# Side-chain replacements in an antibody Fv designed against RecX

The target was the regulatory protein RecX from Actinomycetota, or possibly one domain of it. The site lay mainly on its helices, where many acidic side chains were interspersed with arginines and small nonpolar patches. All structures and binding effects described here were predicted by computation, and none was measured.

Target sequence: MSDDAYEAALRALHHRDRTELEIEEQLRARGFSDDDCSRALETLRRTGLVDDERFARSRASSLSERGAGNTLIRARLAEAGVASDLVDGALDAVEEEVARARRIVERRGASPKTARYLYGKGFSDEAIRTVIAEDDSGELG

Starting Fv: VH: QVQLQQSRAELARPGASVKMSCKASGYLFTLLNMQWVKQRPGQALEWIGYINPRSGKTKNNQKFKDKATLTADKSSSTAYMQLSSLTSDDSAVYYCARSRGYFDYWGQGTTLTVSS VL: DIVLTQSPAILSVTPGDSVSLSCRASQSVSGFLHWYQQRSHESPRLLITYALFPASGIPSRFSGNGSGTDFTLNINSVETEDFGMYFCQQILRYPLTFGGGTKLEIK

The two are predicted to dock like this:
């Protein structure tokens, strides 16, 4: 019983890294009991096969590389069940939001269209205003 | 299907205490904090505090520090809130809510009426 | 404590109208603001997370924007099921606080 839950969790982990919450949700969807889920997660945590801090750093880096702003990154990590201090640590490890926004503006031009693009990617209003103002008179085009 | 089932309505006298419950199902109770919220009729929501069911650690709004005591029972997947030294200001609907930084699932509410 | 001021307090509209609800914070909450709907005699329902992102199952007519101190919930083409109370919530600093609400009612 508990060995079956642990084996199911290992199969889920073969596909990608996951949080404790994500593993619990998959085990419960398969009908495993609270006791089975708890025992499996305790073993996975003890052995390091599940590690929410590692998950947060890897996911933040991946989302950042795909052009996500910090608000979107925080939202995705929180939804996965990552504690807020781990989210902060993961964001400290990626390049500053303003620098990432600046490169996007350099490629796309400082315009209202680019500001809307950055907003849709989850960049903070402060970062968007900063990079648009730097590139021109501080007005969107 | 995540559900938070709250205990039935309470009628109490000033000065008494009541203890209401919030039973969680559809997820592992110990993975997420349980929040408590007060709403007086026609008024805004007020955050009371939360409990971490795994550790038993709590954080309370200072306004409710001596009013509300939060506990949890892991074996029954149930969070509890005890309200003490009741006054008419405590008459309200009380909600529990599961939190991932935002309150994604809410109980149906427990109505407390404090009357002399 | 961070005070969230919602305006207007009451918004009377006809189904099919598009509306915007305002939430203003007494100090910056960055993007750490959520929106909830509460229909009459119901518990709150999560609508928008982190100012911008609709929760699972929320109709596309609901959208949010804003950052820092000024936030807006938009309802495009109000439906009869949308009447009720709308609350914003900040989670940046303890104590967590909610706005006073906007009542959306039929004209």
């Amino acid at each position: 019983m508990s060995d079956d839950a642990y084996e199911a969790a290992l199969r889920a982990l073969h596909h990608r890294d996951r949080t404790e919450l994500e593993i619990e949700e998959q085990l419960r969807a398969r009908g495993f009991s609270d006791d089975d889920c708890s025992r499996a997660l305790e073993t996975l945590r003890r052995t390091g096969l599940v590690d929410d801090e590692r998950f947060a750093r890897s996911r933040a880096s991946s989302l950042s590389e795909r052009g996500a702003g910090n608000t979107l990154i925080r939202a995705r990590l929180a939804e996965a069940g990552v504690a807020s201090d781990l989210v902060d640590g993961a964001l400290d490890a990626v390049e500053e939001e303003v620098a990432r926004a600046r490169r996007i503006v350099e490629r796309r031009g400082a315009s209202p269209k680019t500001a809307r693009y950055l907003y849709g990617k989850g960049f903070s209003d402060e970062a968007i205003r900063t990079v648009i103002a730097e590139d021109d008179s501080g007005e969107l085009g | 299907q995540v559900q938070l089932q709250q205990s039935r309505a309470e009628l109490a006298r000033p000065g008494a205490s009541v203890k209401m419950s919030c039973k969680a199902s559809g997820y592992l109770f110990t993975l997420l904090n349980m929040q408590w919220v007060k709403q007086r009729p026609g008024q805004a929501l007020e955050w009371i505090g939360y409990i971490n069911p795994r550790s038993g650690k709590t954080k309370n709004n200072q306004k409710f520090k001596d009013k509300a005591t939060l506990t949890a029972d892991k074996s029954s997947s149930t969070a509890y809130m005890q309200l003490s030294s009741l006054t008419s200001d405590d008459s309200a609907v009380y909600y529990c809510a599961r939190s991932r930084g935002y309150f994604d699932y809410w109980g149906q509410g427990t109505t407390l009426t404090v009357s002399s | 404590d961070i005070v969230l001021t919602q305006s207007p307090a009451i918004l009377s509209v006809t189904p099919g109208d598009s509306v915007s609800l305002s939430c203003r914070a007494s100090q910056s909450v960055s993007g750490f603001l959520h929106w909830y709907q509460q229909r009459s005699h119901e518990s709150p329902r999560l609508l928008i997370t982190y100012a911008l992102f609709p929760a699972s199952g929320i109709p596309s007519r609901f959208s949010g924007n804003g950052s820092g101190t000024d936030f807006t919930l938009n309802i495009n083409s109000v439906e009869t099921e949308d009447f009720g109370m709308y609350f914003c919530q900040q989670i940046l600093r303890y104590p967590l606080t909610f706005g006073g609400g906007t009542k959306l009612e039929i004209k």

Residues were numbered sequentially along each chain, not by an antibody scheme. Binder residues carry the label heavy or light, and the others belong to the target.

At the start, the heavy chain covered target Glu20, Leu21, Glu24 and Glu25 and reached Glu79, while the light chain lay along the helix from Thr71 to Ala78. Each candidate was made from the best design up to that point, called the working design, and compared with it.

## CDR-H3 and the first loop of each chain

The first candidate, heavy R100Y in CDR-H3, was a far poorer predicted binder and was set aside. The arginine had formed a salt bridge with target Glu25, rested against Glu79 and hydrogen-bonded to its backbone. With tyrosine, the Fv could not be placed reliably. A neutral ring was probably a poor substitute for a flexible, positively charged side chain among these acids.

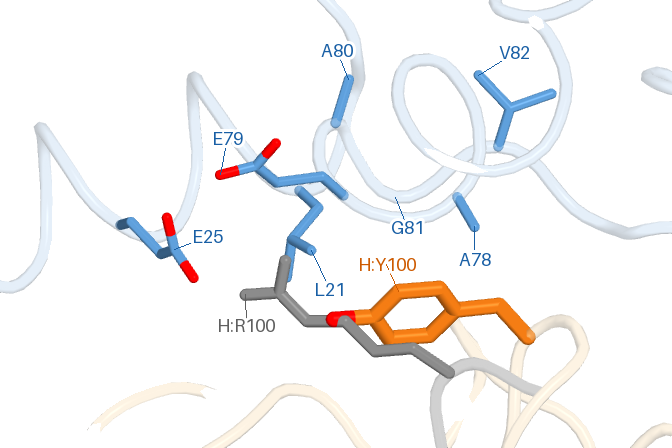
Heavy R100Y is shown with target Leu21, Glu25 and Ala78 to Val82, with the old side chain in gray, the new one in orange and the target residues in blue. Each close-up shows one of several predicted models, with close polar atoms joined by dashes; some don't hold up in repeat predictions, and the text doesn't count them.

Pairing heavy L32I in CDR-H1 with light G31S in CDR-L1 gave a better predicted binder, which became the working design. Heavy Ile32 lay against target Leu21, as the leucine had, and neither glycine nor serine at light position 31 touched the target consistently. The contacts did not explain the gain, and this candidate alone could not assign it to either replacement.

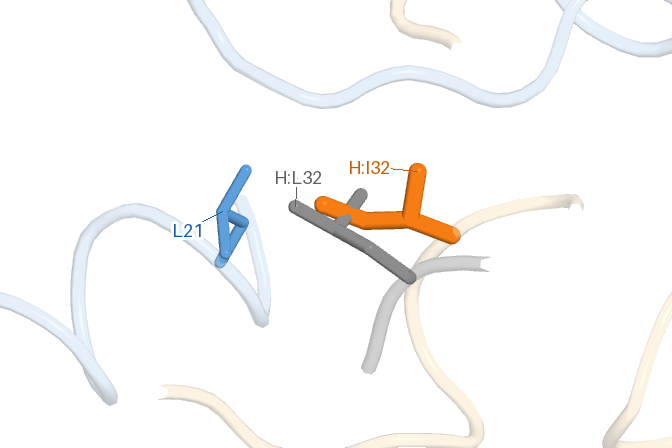
Heavy L32I is shown beside target Leu21.

## The heavy-chain loops around target Leu21 and Glu24

A candidate combining heavy L28V and L31F in CDR-H1 with heavy R54Y in CDR-H2 was a far poorer predicted binder and was dropped. In the working design, heavy Leu28 contacted target Glu24 and Cys37, heavy Leu31 lay across Glu20, Leu21 and Glu24, and heavy Arg54 formed a salt bridge with Glu20. The candidate had no dependable pose. Reshaping the nonpolar surface or removing the charge could each have been responsible.

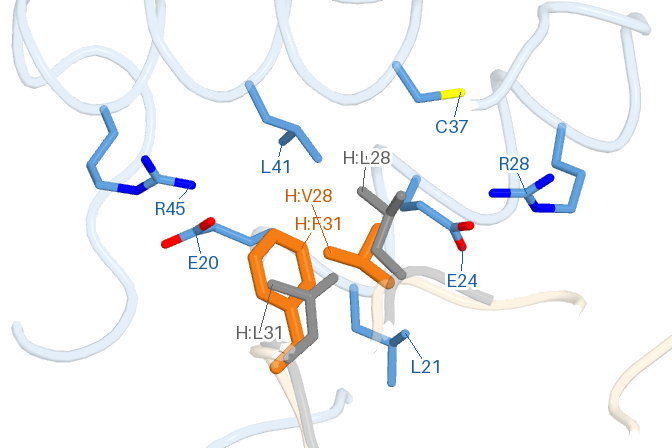
Heavy L31F and L28V are laid onto the earlier design's pose, near target Glu20, Leu21, Glu24 and Cys37.

Heavy L31I with heavy R54G also produced a far poorer predicted binder, and neither was kept. The pose was again uncertain. Glycine removed the like-charge approach of heavy Arg54 to target Arg45, but it also gave up the salt bridge to Glu20. Isoleucine, which branches closer to the backbone than leucine, may have fitted less well against Leu21. The two effects could not be separated.

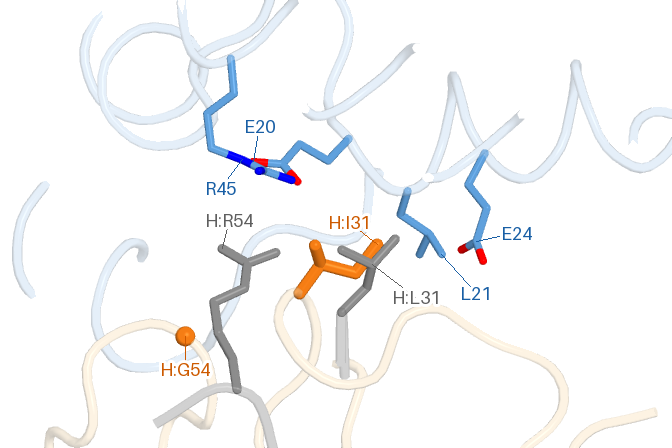
Heavy L31I and R54G are shown with target Glu20, Leu21, Glu24 and Arg45.

On its own, heavy L28Q made the Fv a far poorer predicted binder, so the leucine stayed. It had packed against target Glu24 and Cys37, whereas the glutamine candidate could not be positioned with confidence. Even a glutamate offers nonpolar carbons for packing, and a polar amide was plausibly less suited to covering them and the nearby cysteine.

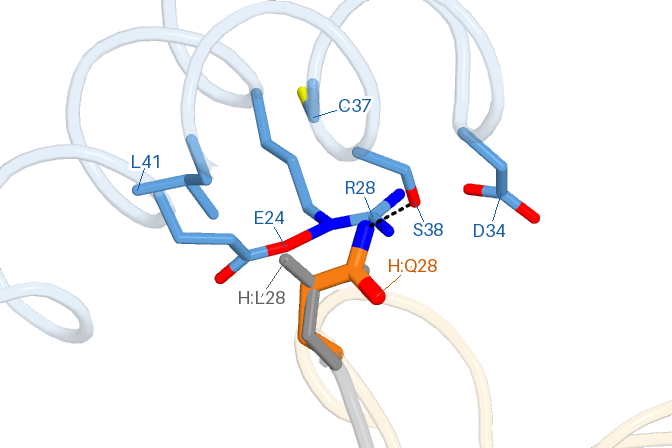
Heavy L28Q is shown among target Glu24, Arg28, Asp34, Cys37, Ser38 and Leu41.

The neighbouring replacement, heavy Y27K, likewise gave a far poorer predicted binder and was discarded. The tyrosine had only grazed target Glu24 and Arg28, and no trustworthy pose emerged with lysine. Such marginal contact did not account for the loss. The ring may have supported the shape of CDR-H1, or the new charge may have been repelled by Arg28.

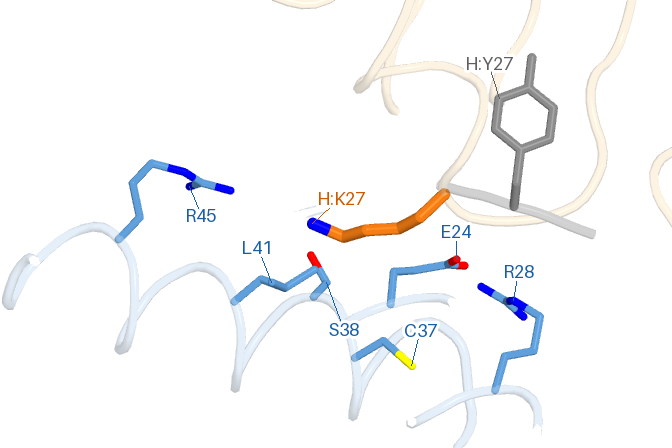
Heavy Y27K is laid onto the earlier design's pose, with target Glu24, Arg28, Cys37 and Leu41 among the residues drawn.

Restoring leucine through heavy I32L yielded a comparable predicted binder, and the working design kept isoleucine. Both isomers packed against target Leu21. Because this candidate still carried light Ser31, it suggested that light G31S had supplied most of the earlier gain, perhaps by restricting a loop that glycine left flexible.

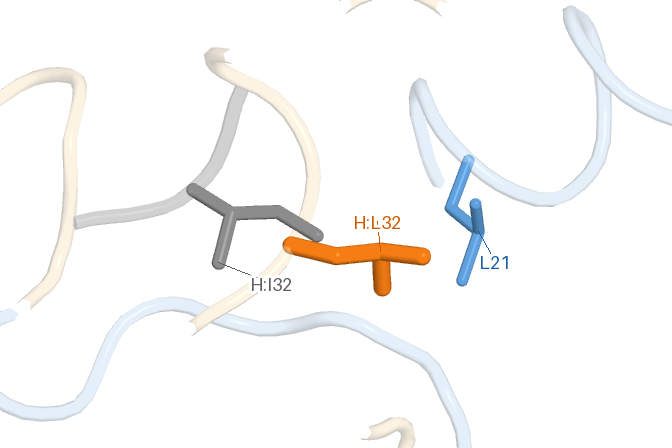
Heavy I32L is shown next to target Leu21.

Heavy R100A resulted in a far poorer predicted binder and was not retained. In the working design, the arginine paired with target Glu25, hydrogen-bonded to the Glu79 backbone and lay against Leu21 and Glu79. Alanine left the Fv without a well-defined placement. Since both a small and a large neutral residue had fared badly, loss of the arginine's charge and hydrogen bonding was a likelier cause than crowding.

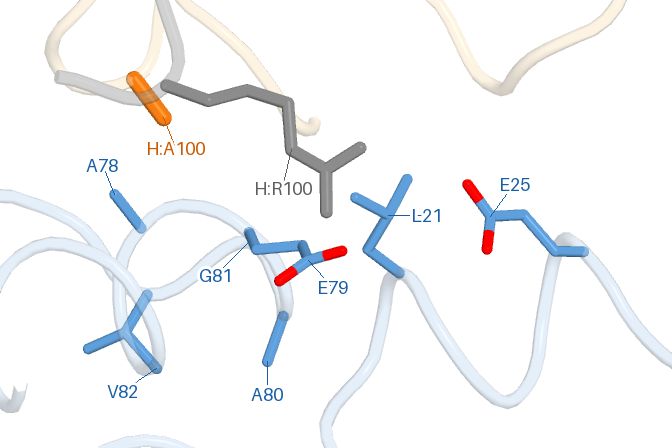
Heavy R100A is shown with target Leu21, Glu25 and Ala78 to Val82.

The heavy L28F candidate was a poorer predicted binder and was also set aside, although the loss was smaller than with glutamine. No reliable pose showed whether the ring took over the leucine's contacts with target Glu24 and Cys37. Together, these results suggested that nonpolar character helped at this position and that size or shape mattered too.

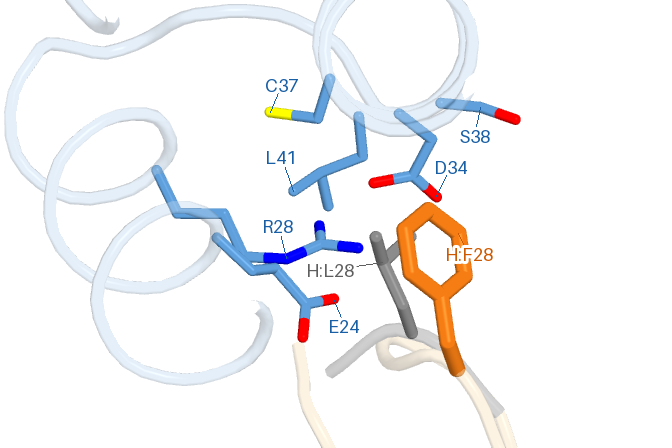
Heavy L28F is shown among target Glu24, Arg28, Asp34, Cys37, Ser38 and Leu41.

Combining heavy L28M with heavy R100Y gave a far poorer predicted binder, leaving the working design unchanged. The replacements altered the side chain facing target Glu24 and Cys37 and removed the charged partner of Glu25, and the resulting pose was uncertain. Heavy R100Y had already caused a large loss alone, so little could be inferred about methionine.

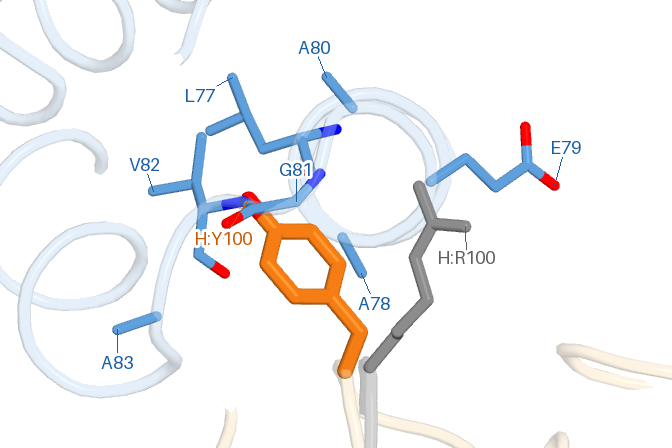
Heavy R100Y is laid onto the earlier design's pose beside target Leu77 to Ala83.

## CDR-L1, CDR-L2 and the end of CDR-H1

Light F32H in CDR-L1 made a better predicted binder and was carried forward. The phenylalanine had touched target Arg74 in the starting Fv but had no consistent contact in the working design. Histidine both packed against Arg74 and hydrogen-bonded to it, probably because its ring, when neutral, has an acceptor nitrogen that phenylalanine lacks.

The pose also shifted. Heavy Tyr102 came against target Ala78, light Ser31 hydrogen-bonded to Thr71, and light Leu52 met Tyr119, so the benefit may have been spread across the interface.

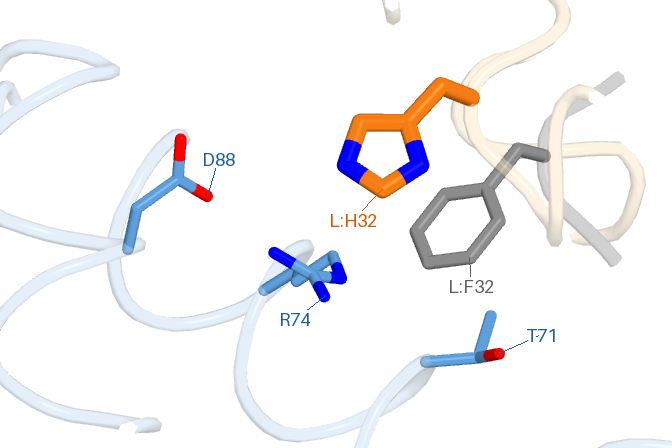
Light F32H is shown with target Thr71, Arg74 and Asp88.

Heavy I32F and N33Q in CDR-H1, together with light F53Y in CDR-L2, produced a far better predicted binder, and all three entered the working design. Heavy Ile32 had by then only brushed target Leu21, whereas the larger phenylalanine packed against it. Heavy position 33 made no stable target contact with either amide. Light Tyr53 kept the ring contacts with Thr71, Leu72 and Ala75 and added a hydrogen bond to the Leu72 backbone, presumably through its hydroxyl.

Elsewhere, heavy Arg100 gained contact with target Ala83 and a backbone-to-backbone hydrogen bond with Ser84. Light Ser31 gained a hydrogen bond to Arg74 while light His32 lost its own, and light Leu52 left Tyr119. Both new aromatic side chains were plausible contributors, but none of the three replacements was tested alone.

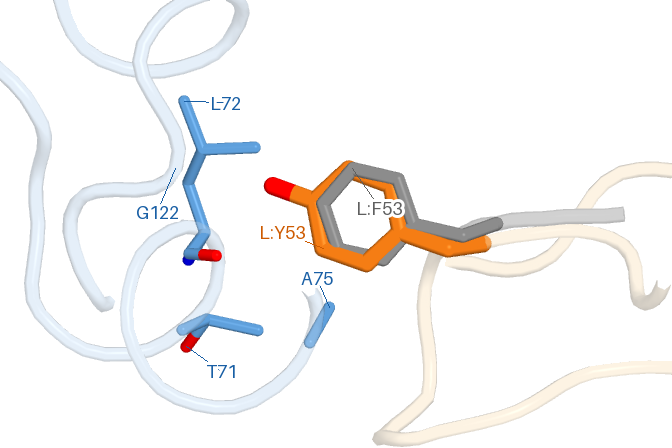
Light F53Y is shown with target Thr71, Leu72, Ala75 and Gly122.

## CDR-H3, CDR-H1 and CDR-L2

With heavy G101N in CDR-H3, the Fv was about as good a predicted binder as before, and glycine was retained. The glycine had scarcely reached target Ser84. Asparagine lay against Ala78 and Ser84 and hydrogen-bonded to the backbones of Val82 and Ser84. These added contacts brought no clear benefit, possibly because stripping water from the amide or losing glycine's backbone freedom offset them.

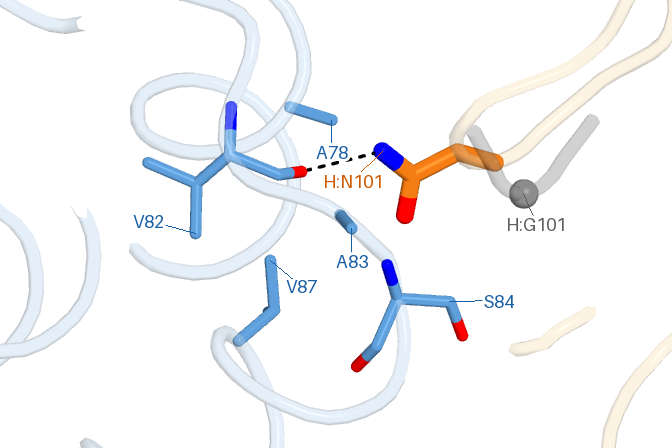
Heavy G101N is shown with target Ala78, Val82, Ala83, Ser84 and Val87.

A candidate carrying heavy L28M, heavy L31R and light Y53F was a far poorer predicted binder and was rejected. Heavy Met28 kept the leucine's backbone hydrogen bond and packing with target Glu24 but touched Leu41 in place of Ser38. Heavy Arg31 formed a salt bridge with Glu20 and gave up the leucine's contacts with Leu21 and Glu24. Light Phe53 kept its packing but lost the hydrogen bond to the Leu72 backbone.

Heavy Arg54 meanwhile lost its salt bridge to target Glu20, so the new arginine appeared to displace an existing ion pair. The hydrogen bonds from heavy Arg100 to Ser84 and from light Ser31 to Arg74 also disappeared, while light Leu52 and light Gly66 regained contact with Tyr119. The loss could not be assigned to any single replacement.

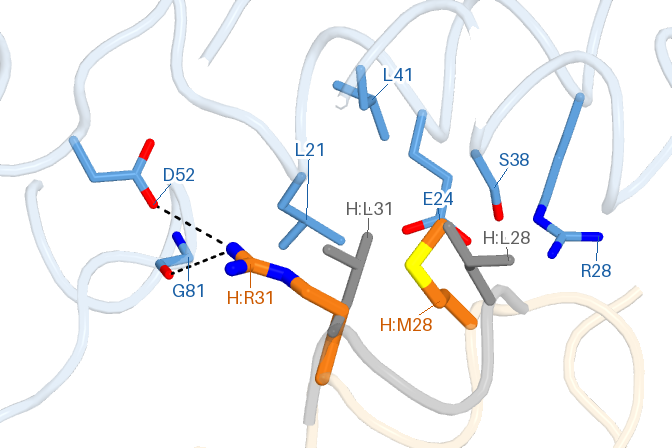
Heavy L28M and L31R are shown with target residues including Leu21, Glu24, Ser38 and Leu41.

## The interface as a whole

The best design overall carried heavy L32F and N33Q and light G31S, F32H and F53Y. It was a far better predicted binder than the starting Fv, and its interface was modelled with confidence.

Final Fv: VH: QVQLQQSRAELARPGASVKMSCKASGYLFTLFQMQWVKQRPGQALEWIGYINPRSGKTKNNQKFKDKATLTADKSSSTAYMQLSSLTSDDSAVYYCARSRGYFDYWGQGTTLTVSS VL: DIVLTQSPAILSVTPGDSVSLSCRASQSVSSHLHWYQQRSHESPRLLITYALYPASGIPSRFSGNGSGTDFTLNINSVETEDFGMYFCQQILRYPLTFGGGTKLEIK

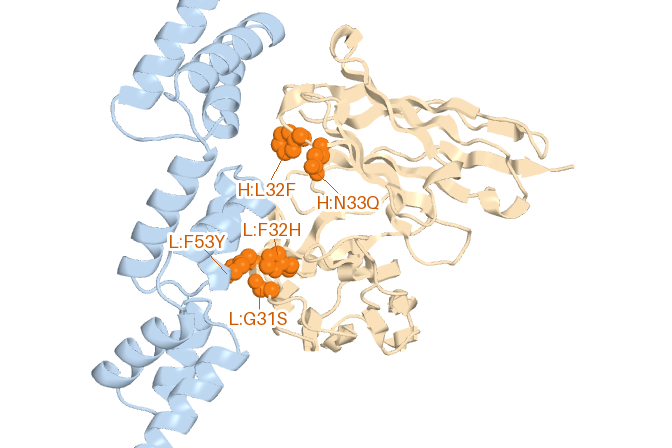
The whole final complex is shown with the target in pale blue, the binder in pale orange and the side chains that differ from the start as orange spheres.

On the heavy chain, the predictions favored nonpolar cover over target Leu21 and Glu24, supplied by leucines at positions 28 and 31 and a hydrophobic residue at 32, phenylalanine in the best design. They also favored arginines near target acids. Heavy Arg54 paired with Glu20, while heavy Arg100 ended up paired with Asp52 in place of Glu25 and lay along Gly81, Ala83 and Ser84. The evidence was firmest for heavy positions 28 and 100, since 31 and 54 changed only in combinations.

On the light chain, the predictions favored side chains that could both pack and hydrogen-bond. Light Ser31 bonded to target Thr71 and Arg74, light His32 rested on Arg74 and bonded to Asp88, and light Tyr53 bonded to the Leu72 backbone. Light Tyr50 and heavy Tyr102, which were never varied, added aromatic packing around Ala78.

The predictions argued against removing heavy Arg100, putting glutamine or phenylalanine at heavy position 28, or replacing heavy Tyr27 with lysine. Every combination that altered heavy Leu31 or heavy Arg54 was also disfavored, including the one that offered target Glu20 a second arginine.